Biochemist: How does a nanobody grip a surface where an exposed strand and hydrophobic side chains lie among charged and polar groups? That is the problem at this site on very short patch repair endonuclease.

The target sequence is: MADCFTVEKRSRIMASIKAKDTKAELIVRRYLFRQGFRFRVNDVRLVGRPDIVLPKYKSVIFIHGCFWHAHQGCKYFTMPRTNREFWERKLQKNRERDQKVCARLLSLGYNVFIVWECELSPPKKREETLQGLVNEIWNSD

The starting nanobody is: QLQLVESGGGLVQAGGSMRLSCAASRNIFFPLMGWHRQAPGKQRELVAKIVNYETDYADSVKGRFTISRDNTKNTVYLQMNSLKVEDTAVYYCAAGRSIRQFAYWGQGTQVTVSS

Co-folded model of the target and the binder:
Amino acid sequence: MADCFTVEKRSRIMASIKAKDTKAELIVRRYLFRQGFRFRVNDVRLVGRPDIVLPKYKSVIFIHGCFWHAHQGCKYFTMPRTNREFWERKLQKNRERDQKVCARLLSLGYNVFIVWECELSPPKKREETLQGLVNEIWNSD
Amino acid sequence: QLQLVESGGGLVQAGGSMRLSCAASRNIFFPLMGWHRQAPGKQRELVAKIVNYETDYADSVKGRFTISRDNTKNTVYLQMNSLKVEDTAVYYCAAGRSIRQFAYWGQGTQVTVSS
């Protein structure tokens, strides 16, 4: 029935719980480690605090949750039917922040990579995604 | 090996419209997708791009061309309206996992605009 937390407050609680390593972040980091990359995680010195930073390649990786970043056309994203106006505004603010962060990193000369959680399942797609990611990082100047 | 395949090109009269499509050979999401063109004797130039749902256009095509994408089909489109003879070029689809640079390119499709 009634929830003592608003949908917004509940979402903030869930986001703070996930402020640390997600399953998707660990999958990507393990793959990079096995490929011999050196990287930093959650570097607070960079705008947007990218999930992974590869200084040798002046590259950053954002690992986006499909719901939180409103991955259009993804089976893991459906606009909530309840409290729709709130969610539309919230997800739009996230989109605007994502765009601003990416634009700033590009202006600083970074290669910016985005990996969606849905790209990491099933294992065959995960492998294709991660091989493609690594190949582009290696070929970046 | 990933390939981008363009379709929809051809001959069209000035003032007409044409829609280009581009599909990736693998079901991989690209945060960066776009269209470039190369007219005879000219350098390849960016026509339109999508970066995280934001579109950007060359000044020469603003208001006439629209880039869009269908993530369920992993396809990007270029709707070209009010075509001019100077739009005649080979049009290339391009994509990248980095939003900074295009890493994958199609073979190109000819668009010819006759007066």
């Amino acid at each position: 029935m009634a929830d003592c937390f608003t949908v917004e407050k509940r979402s903030r609680i869930m986001a703070s719980i996930k402020a640390k390593d997600t399953k998707a972040e660990l999958i990507v980091r393990r793959y990079l480690f096995r490929q011999g990359f050196r990287f930093r995680v959650n570097d607070v010195r960079l705008v947007g605090r990218p999930d992974i930073v590869l200084p040798k390649y002046k590259s950053v990786i954002f690992i986006h949750g499909c719901f939180w970043h409103a991955h259009q056309g993804c089976k893991y994203f459906t606009m909530p039917r309840t409290n729709r106006e709130f969610w539309e505004r919230k997800l739009q603010k996230n989109r605007e922040r994502d765009q601003k962060v990416c634009a700033r990193l590009l202006s600083l000369g970074y290669n910016v990579f985005i990996v969606w959680e849905c790209e990491l399942s099933p294992p065959k797609k995960r492998e294709e995604t991660l091989q493609g990611l690594v190949n582009e990082i290696w070929n970046s100047d | 090996q990933l390939q981008l395949v363009e379709s929809g090109g051809g001959l069209v009269q000035a003032g007409g419209s044409m829609r280009l499509s581009c599909a990736a050979s693998r079901n991989i999401f690209f945060p960066l997708m776009g269209w470039h063109r190369q007219a005879p004797g000219k350098q390849r130039e960016l026509v339109a791009k999508i970066v995280n749902y934001e579109t950007d256009y060359a000044d020469s095509v603003k208001g006439r061309f629209t880039i869009s994408r269908d993530n369920t089909k992993n396809t990007v489109y270029l709707q070209m309206n009010s075509l001019k003879v100077e739009d005649t070029a080979v049009y290339y689809c391009a994509a990248g996992r980095s939003i900074r640079q295009f890493a994958y390119w199609g073979q190109g499709t000819q668009v010819t605009v006759s007066s």

Structural biologist: Every structure and outcome here is computed from models of the interface, not measured. Numbering runs sequentially along each chain, without an antibody scheme. Swaps are always in the binder, and each design is compared with the parent, the best design so far.

Biochemist: Asn52 in CDR2 grazes the target's Ile114. Does Asn52 to Phe leave binding unchanged?

Structural biologist: No, predicted binding goes down. No reliable pose emerges, so the cause is uncertain, though the ring may be too bulky here.

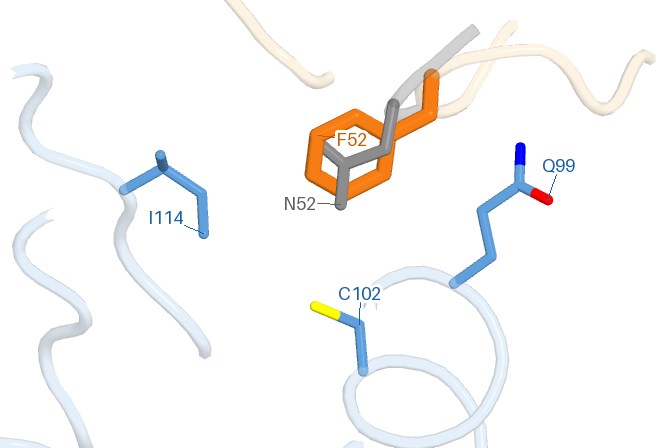
Asn52 to Phe, with the old side chain gray, the new one orange, and target Gln99, Cys102 and Ile114 blue. Dashes in these pictures mark polar contacts in a single prediction; the text counts only contacts that most of the models share.

Biochemist: Pro31 in CDR1 rests on target Ile114. Tyr53 in CDR2 lies against target Gln72 and Arg95, hydrogen-bonding to the Gln72 backbone. What happens with Pro31 to Lys plus Tyr53 to Gly?

Structural biologist: Predicted binding deteriorates sharply, and the binder has no dependable placement. Losing either ring could cost packing, but their effects can't be separated.

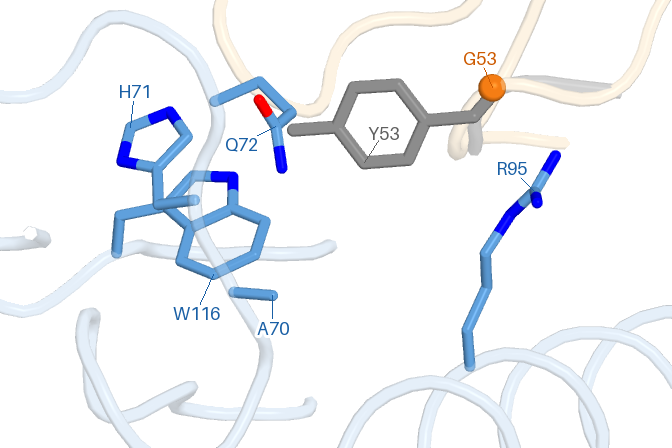
Tyr53 to Gly, overlaid on the parent's pose, near target Gln72 and Arg95.

Biochemist: Beside that tyrosine, Glu54 touches and hydrogen-bonds to target Gln99. Which direction does binding move with Tyr53 to Asp plus Glu54 to Gly?

Structural biologist: Downward, in the prediction, with the pose unresolved. Aspartate offers little packing surface and glycine has no side chain to reach Gln99, so either may contribute.

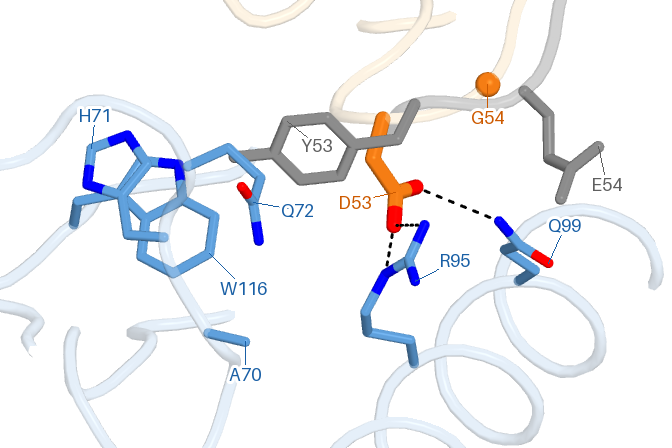
Tyr53 to Asp and Glu54 to Gly, near target Gln72, Arg95 and Gln99.

Biochemist: In CDR3, Gly96 brushes target Glu136, while Ser98 sits against target Phe113 and hydrogen-bonds through its backbone to Glu136. Is Gly96 to Pro with Ser98 to Gly predicted to improve on the parent?

Structural biologist: No, it is a large step backward, without a trustworthy pose. Proline restricts the backbone and glycine loosens it, so the pair may reshape the loop.

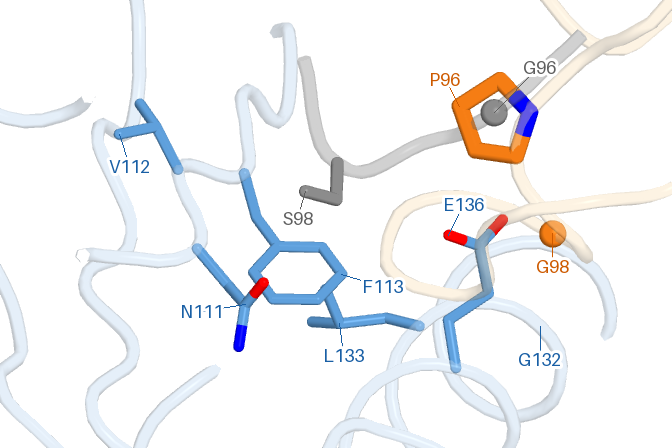
Gly96 to Pro and Ser98 to Gly, overlaid on the parent's pose, near target Phe113 and Glu136.

Biochemist: Does Ser98 to Thr alone, at that Phe113 contact, reduce affinity?

Structural biologist: Yes, predicted affinity seems to fall steeply, and no clear pose remains. Threonine keeps the hydroxyl and adds only a methyl branch, which suggests very little spare room.

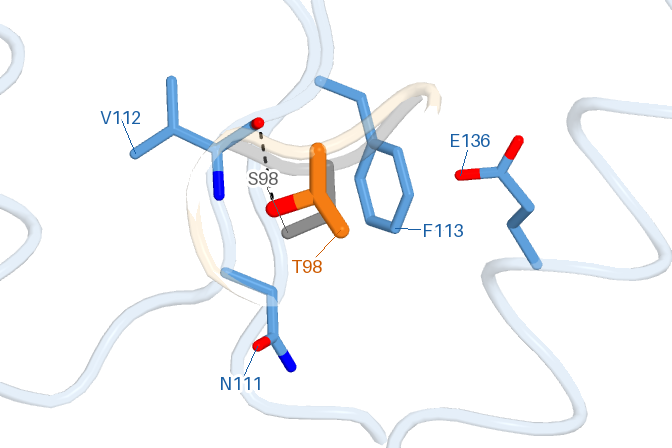
Ser98 to Thr, near target Phe113 and Glu136.

Biochemist: Does Gly96 to Ile, at the light contact with target Glu136, leave binding unchanged?

Structural biologist: No, computed binding goes far down. There is no firm pose to inspect, but the loop may need glycine's small size or backbone freedom.

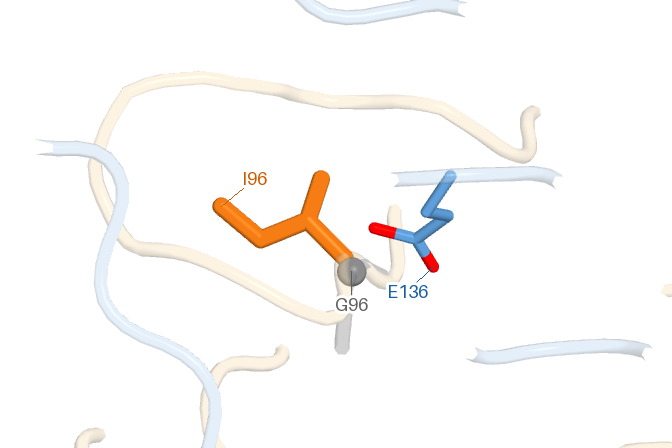
Gly96 to Ile, overlaid on the parent's pose, beside target Glu136.

Biochemist: Arg100 in CDR3 lies along target Leu106, Gly109 and Asn111, hydrogen-bonding to the Leu106 backbone. What happens with Arg100 to Ser?

Structural biologist: Binding probably improves, by the prediction, and this becomes the parent. Serine only skims target Leu106, Tyr110 and Asn111. Binder Gln101 gains a hydrogen bond to Asn111, while binder Arg97 loses one to the target's Ile114 backbone. Removing the long side chain may let the loop settle better.

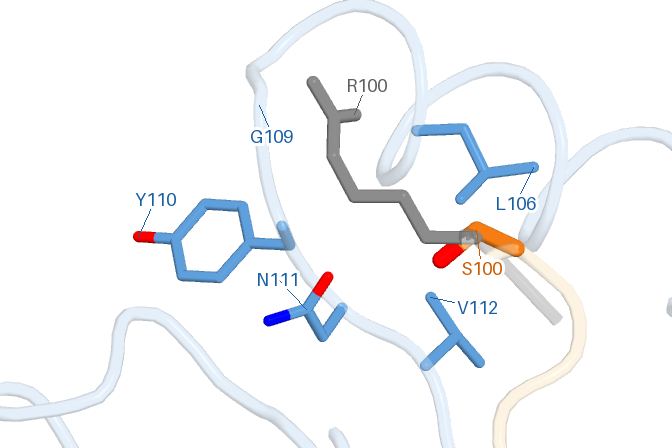
Arg100 to Ser, near target Leu106, Gly109 and Asn111.

Biochemist: Ile28 in CDR1 grazes target Glu119. Ile99 in CDR3 nestles among target Cys102, Leu106, Val112 and Ile114, bonding backbone to backbone with Val112. Which way does binding move with Ile28 to Leu plus Ile99 to Leu?

Structural biologist: Nowhere; predicted binding stays about flat, so the parent stands. Leu28 brushes target Glu128 and Thr129, and Leu99 loses only the Ile114 contact. Hydrogen bonds gained from binder Arg97 to the Ile114 backbone and from binder Ser100 to target Asn111 may compensate.

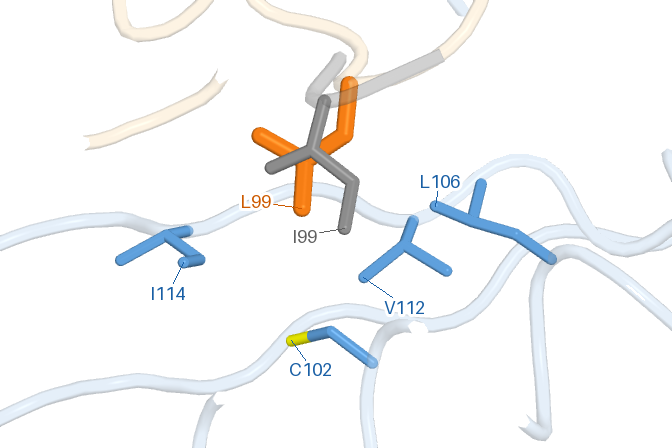
Ile99 to Leu, among target Cys102, Leu106, Val112 and Ile114.

Biochemist: Tyr104 in CDR3 leans on target Glu136. Does Tyr104 to Leu reduce affinity?

Structural biologist: No, modelled affinity seems steady, and the swap isn't kept. Leucine makes no lasting contact, while binder Ile28 now meets target Glu128. The ring appears dispensable in this parent.

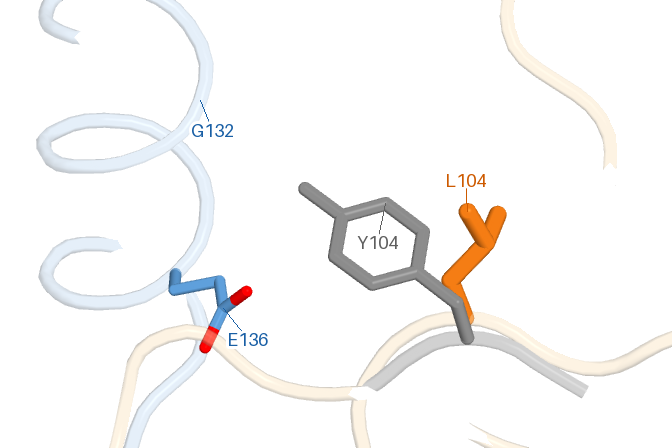
Tyr104 to Leu, near target Gly132 and Glu136.

Biochemist: Ser98 still sits against target Phe113. Does Ser98 to Leu reduce affinity?

Structural biologist: Yes, computed affinity drops greatly, leaving no convincing pose. As with threonine, crowding is the likely reason.

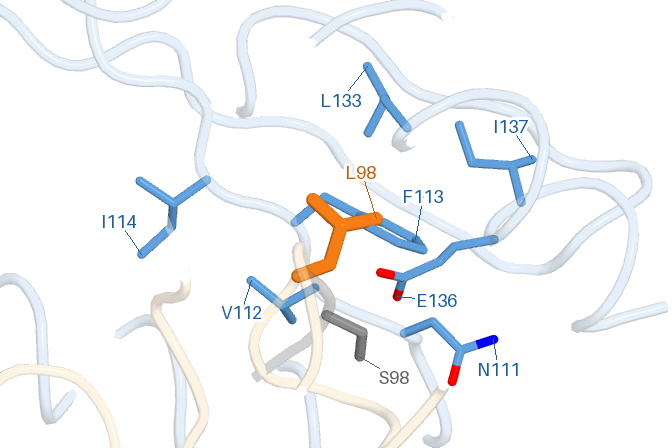
Ser98 to Leu, overlaid on the parent's pose, near target Phe113, Leu133 and Glu136.

Biochemist: Ile99 occupies the hydrophobic patch around target Leu106 and Val112. Does Ile99 to Met leave binding unchanged?

Structural biologist: No, predicted binding goes down. Methionine keeps the same partners, and binder Ser100 gains a hydrogen bond to target Asn111, so the contacts don't explain it. Immobilizing a more flexible side chain may carry a cost.

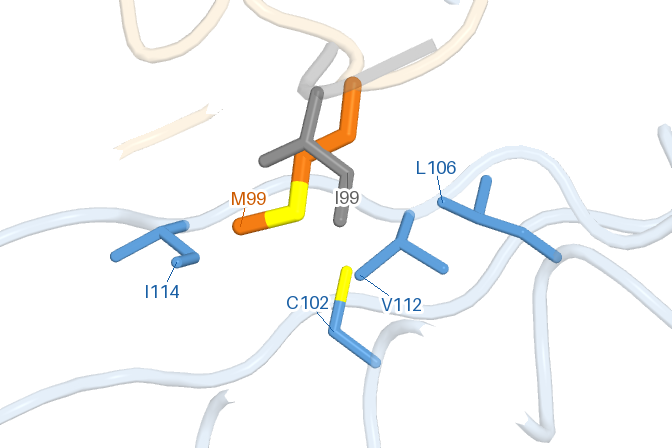
Ile99 to Met, among target Cys102, Leu106, Val112 and Ile114.

Biochemist: What happens at that same patch with Ile99 to Tyr?

Structural biologist: Binding is expected to deteriorate badly, and the placement becomes uncertain. A large ring with a polar tip probably suits this patch less than a compact aliphatic group does.

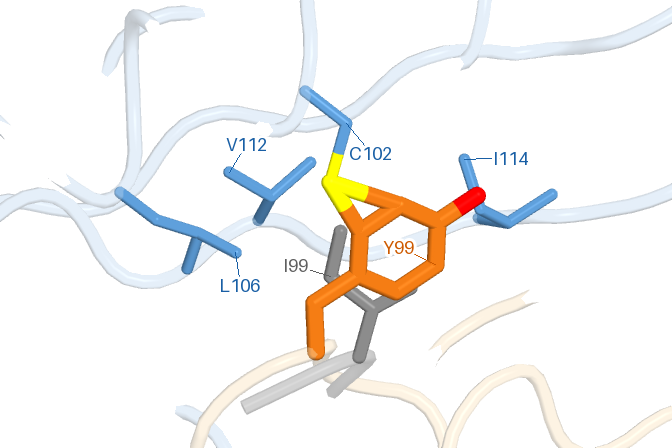
Ile99 to Tyr, beside target Cys102, Leu106, Val112 and Ile114.

Biochemist: With Ile28 still grazing target Glu119 and Ile99 in the patch, which direction does binding move with Ile28 to Leu plus Ile99 to Val?

Structural biologist: Upward, in the prediction, and both swaps enter the parent. Leu28 rests against target Glu128, Val99 keeps all of isoleucine's contacts, and binder Phe29 gains contact with target Glu119. The double-leucine design differs only at position 99, so alongside Leu28, valine seems to fit better than leucine.

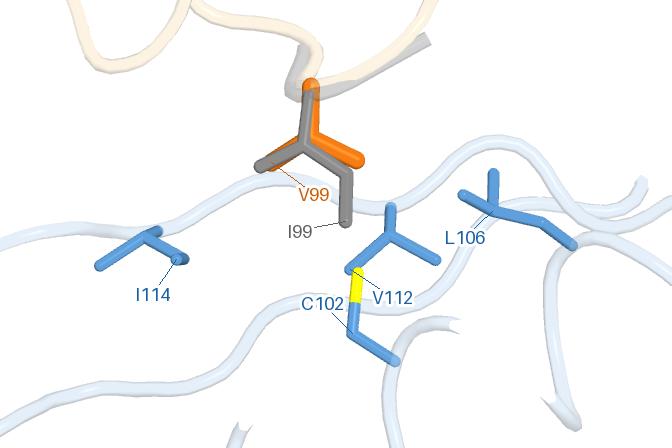
Ile99 to Val, among target Cys102, Leu106, Val112 and Ile114.

Biochemist: Val99 now holds the patch, and Ala103 in CDR3 touches target Glu136. Is Val99 to Tyr with Ala103 to Tyr predicted to be an improvement?

Structural biologist: No, a step backward. Tyr99 retains the patch contacts and Tyr103 reaches target Asn135, Glu136 and Asn139. Among other shifts, binder Glu54 loses target Gln99 and binder Phe29 loses target Glu119. The added bulk may displace other loops, though neither swap is isolated.

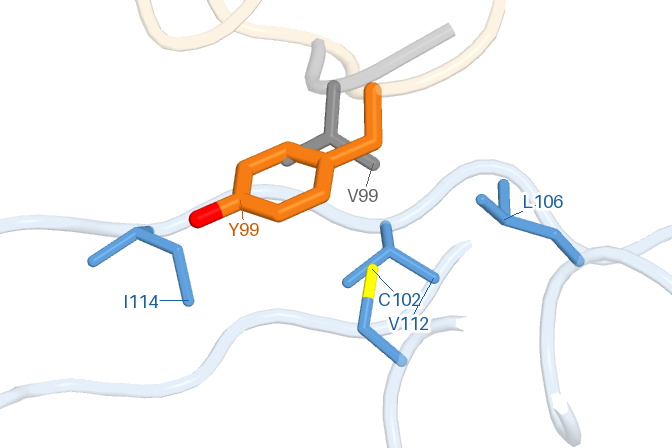
Val99 to Tyr, among target Cys102, Leu106, Val112 and Ile114.

Biochemist: Phe29 in CDR1 lies against target Trp116 and Glu119. Does Phe29 to Ser reduce affinity?

Structural biologist: No, predicted affinity seems to increase, and the swap is kept. Serine touches and hydrogen-bonds to target His71, and its backbone bonds to Trp116. Binder Arg26 gains packing with target Glu128 and binder Pro31 with target Ile114, whose backbone now pairs with that of binder Arg97. A small polar residue may allow closer seating.

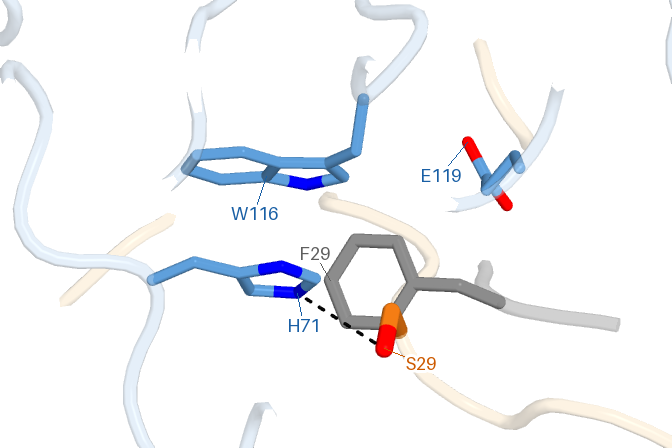
Phe29 to Ser, near target His71, Trp116 and Glu119.

Biochemist: Tyr104 now hydrogen-bonds to target Glu136 as well as touching it. Does Tyr104 to Arg leave binding unchanged?

Structural biologist: No, modelled binding goes down. Despite the nearby acid, arginine finds no stable partner. Binder Arg97 loses its salt bridge to Glu136, and binder Ser29 its bond to target Trp116. Since leucine is tolerated in an earlier parent, the added charge or the lost hydrogen bond may matter.

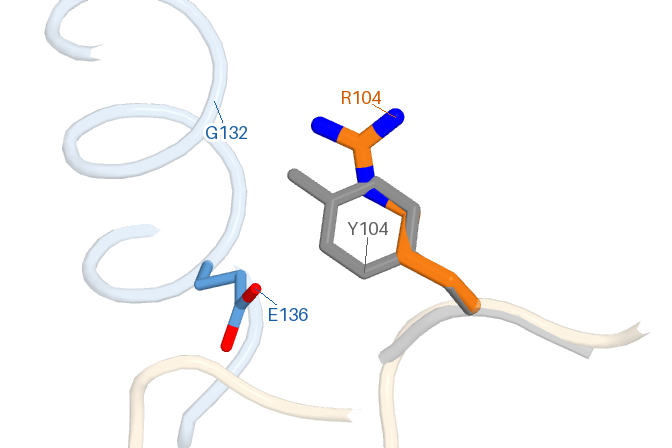
Tyr104 to Arg, near target Gly132 and Glu136.

Biochemist: Which design ranks best overall?

Structural biologist: The one combining Ile28 to Leu, Phe29 to Ser, Ile99 to Val and Arg100 to Ser. Its predicted binding is far better than the start's, with moderate confidence in the interface.

Its sequence is: QLQLVESGGGLVQAGGSMRLSCAASRNLSFPLMGWHRQAPGKQRELVAKIVNYETDYADSVKGRFTISRDNTKNTVYLQMNSLKVEDTAVYYCAAGRSVSQFAYWGQGTQVTVSS

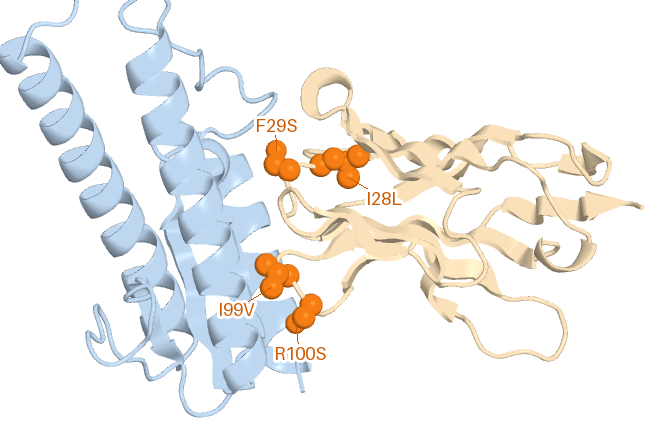
The final complex, with the target pale blue, the binder pale orange, and side chains differing from the start as orange spheres.

Biochemist: What does this target want from a binder?

Structural biologist: The predictions favor a CDR3 that pairs its backbone with the target strand at Val112 and Ile114. That loop does best with compact Val99 in the hydrophobic patch, Arg97 bridging to target Glu136, and small residues at 96, 98 and 100. In CDR1, they favor small, polar Ser29 beside target His71, with Leu28 accepted alongside. Pro31, Tyr53 and Glu54 look worth keeping, though that evidence comes from paired swaps. They disfavor extra bulk at binder positions 52, 96 and 98, methionine or tyrosine at 99, and arginine at 104.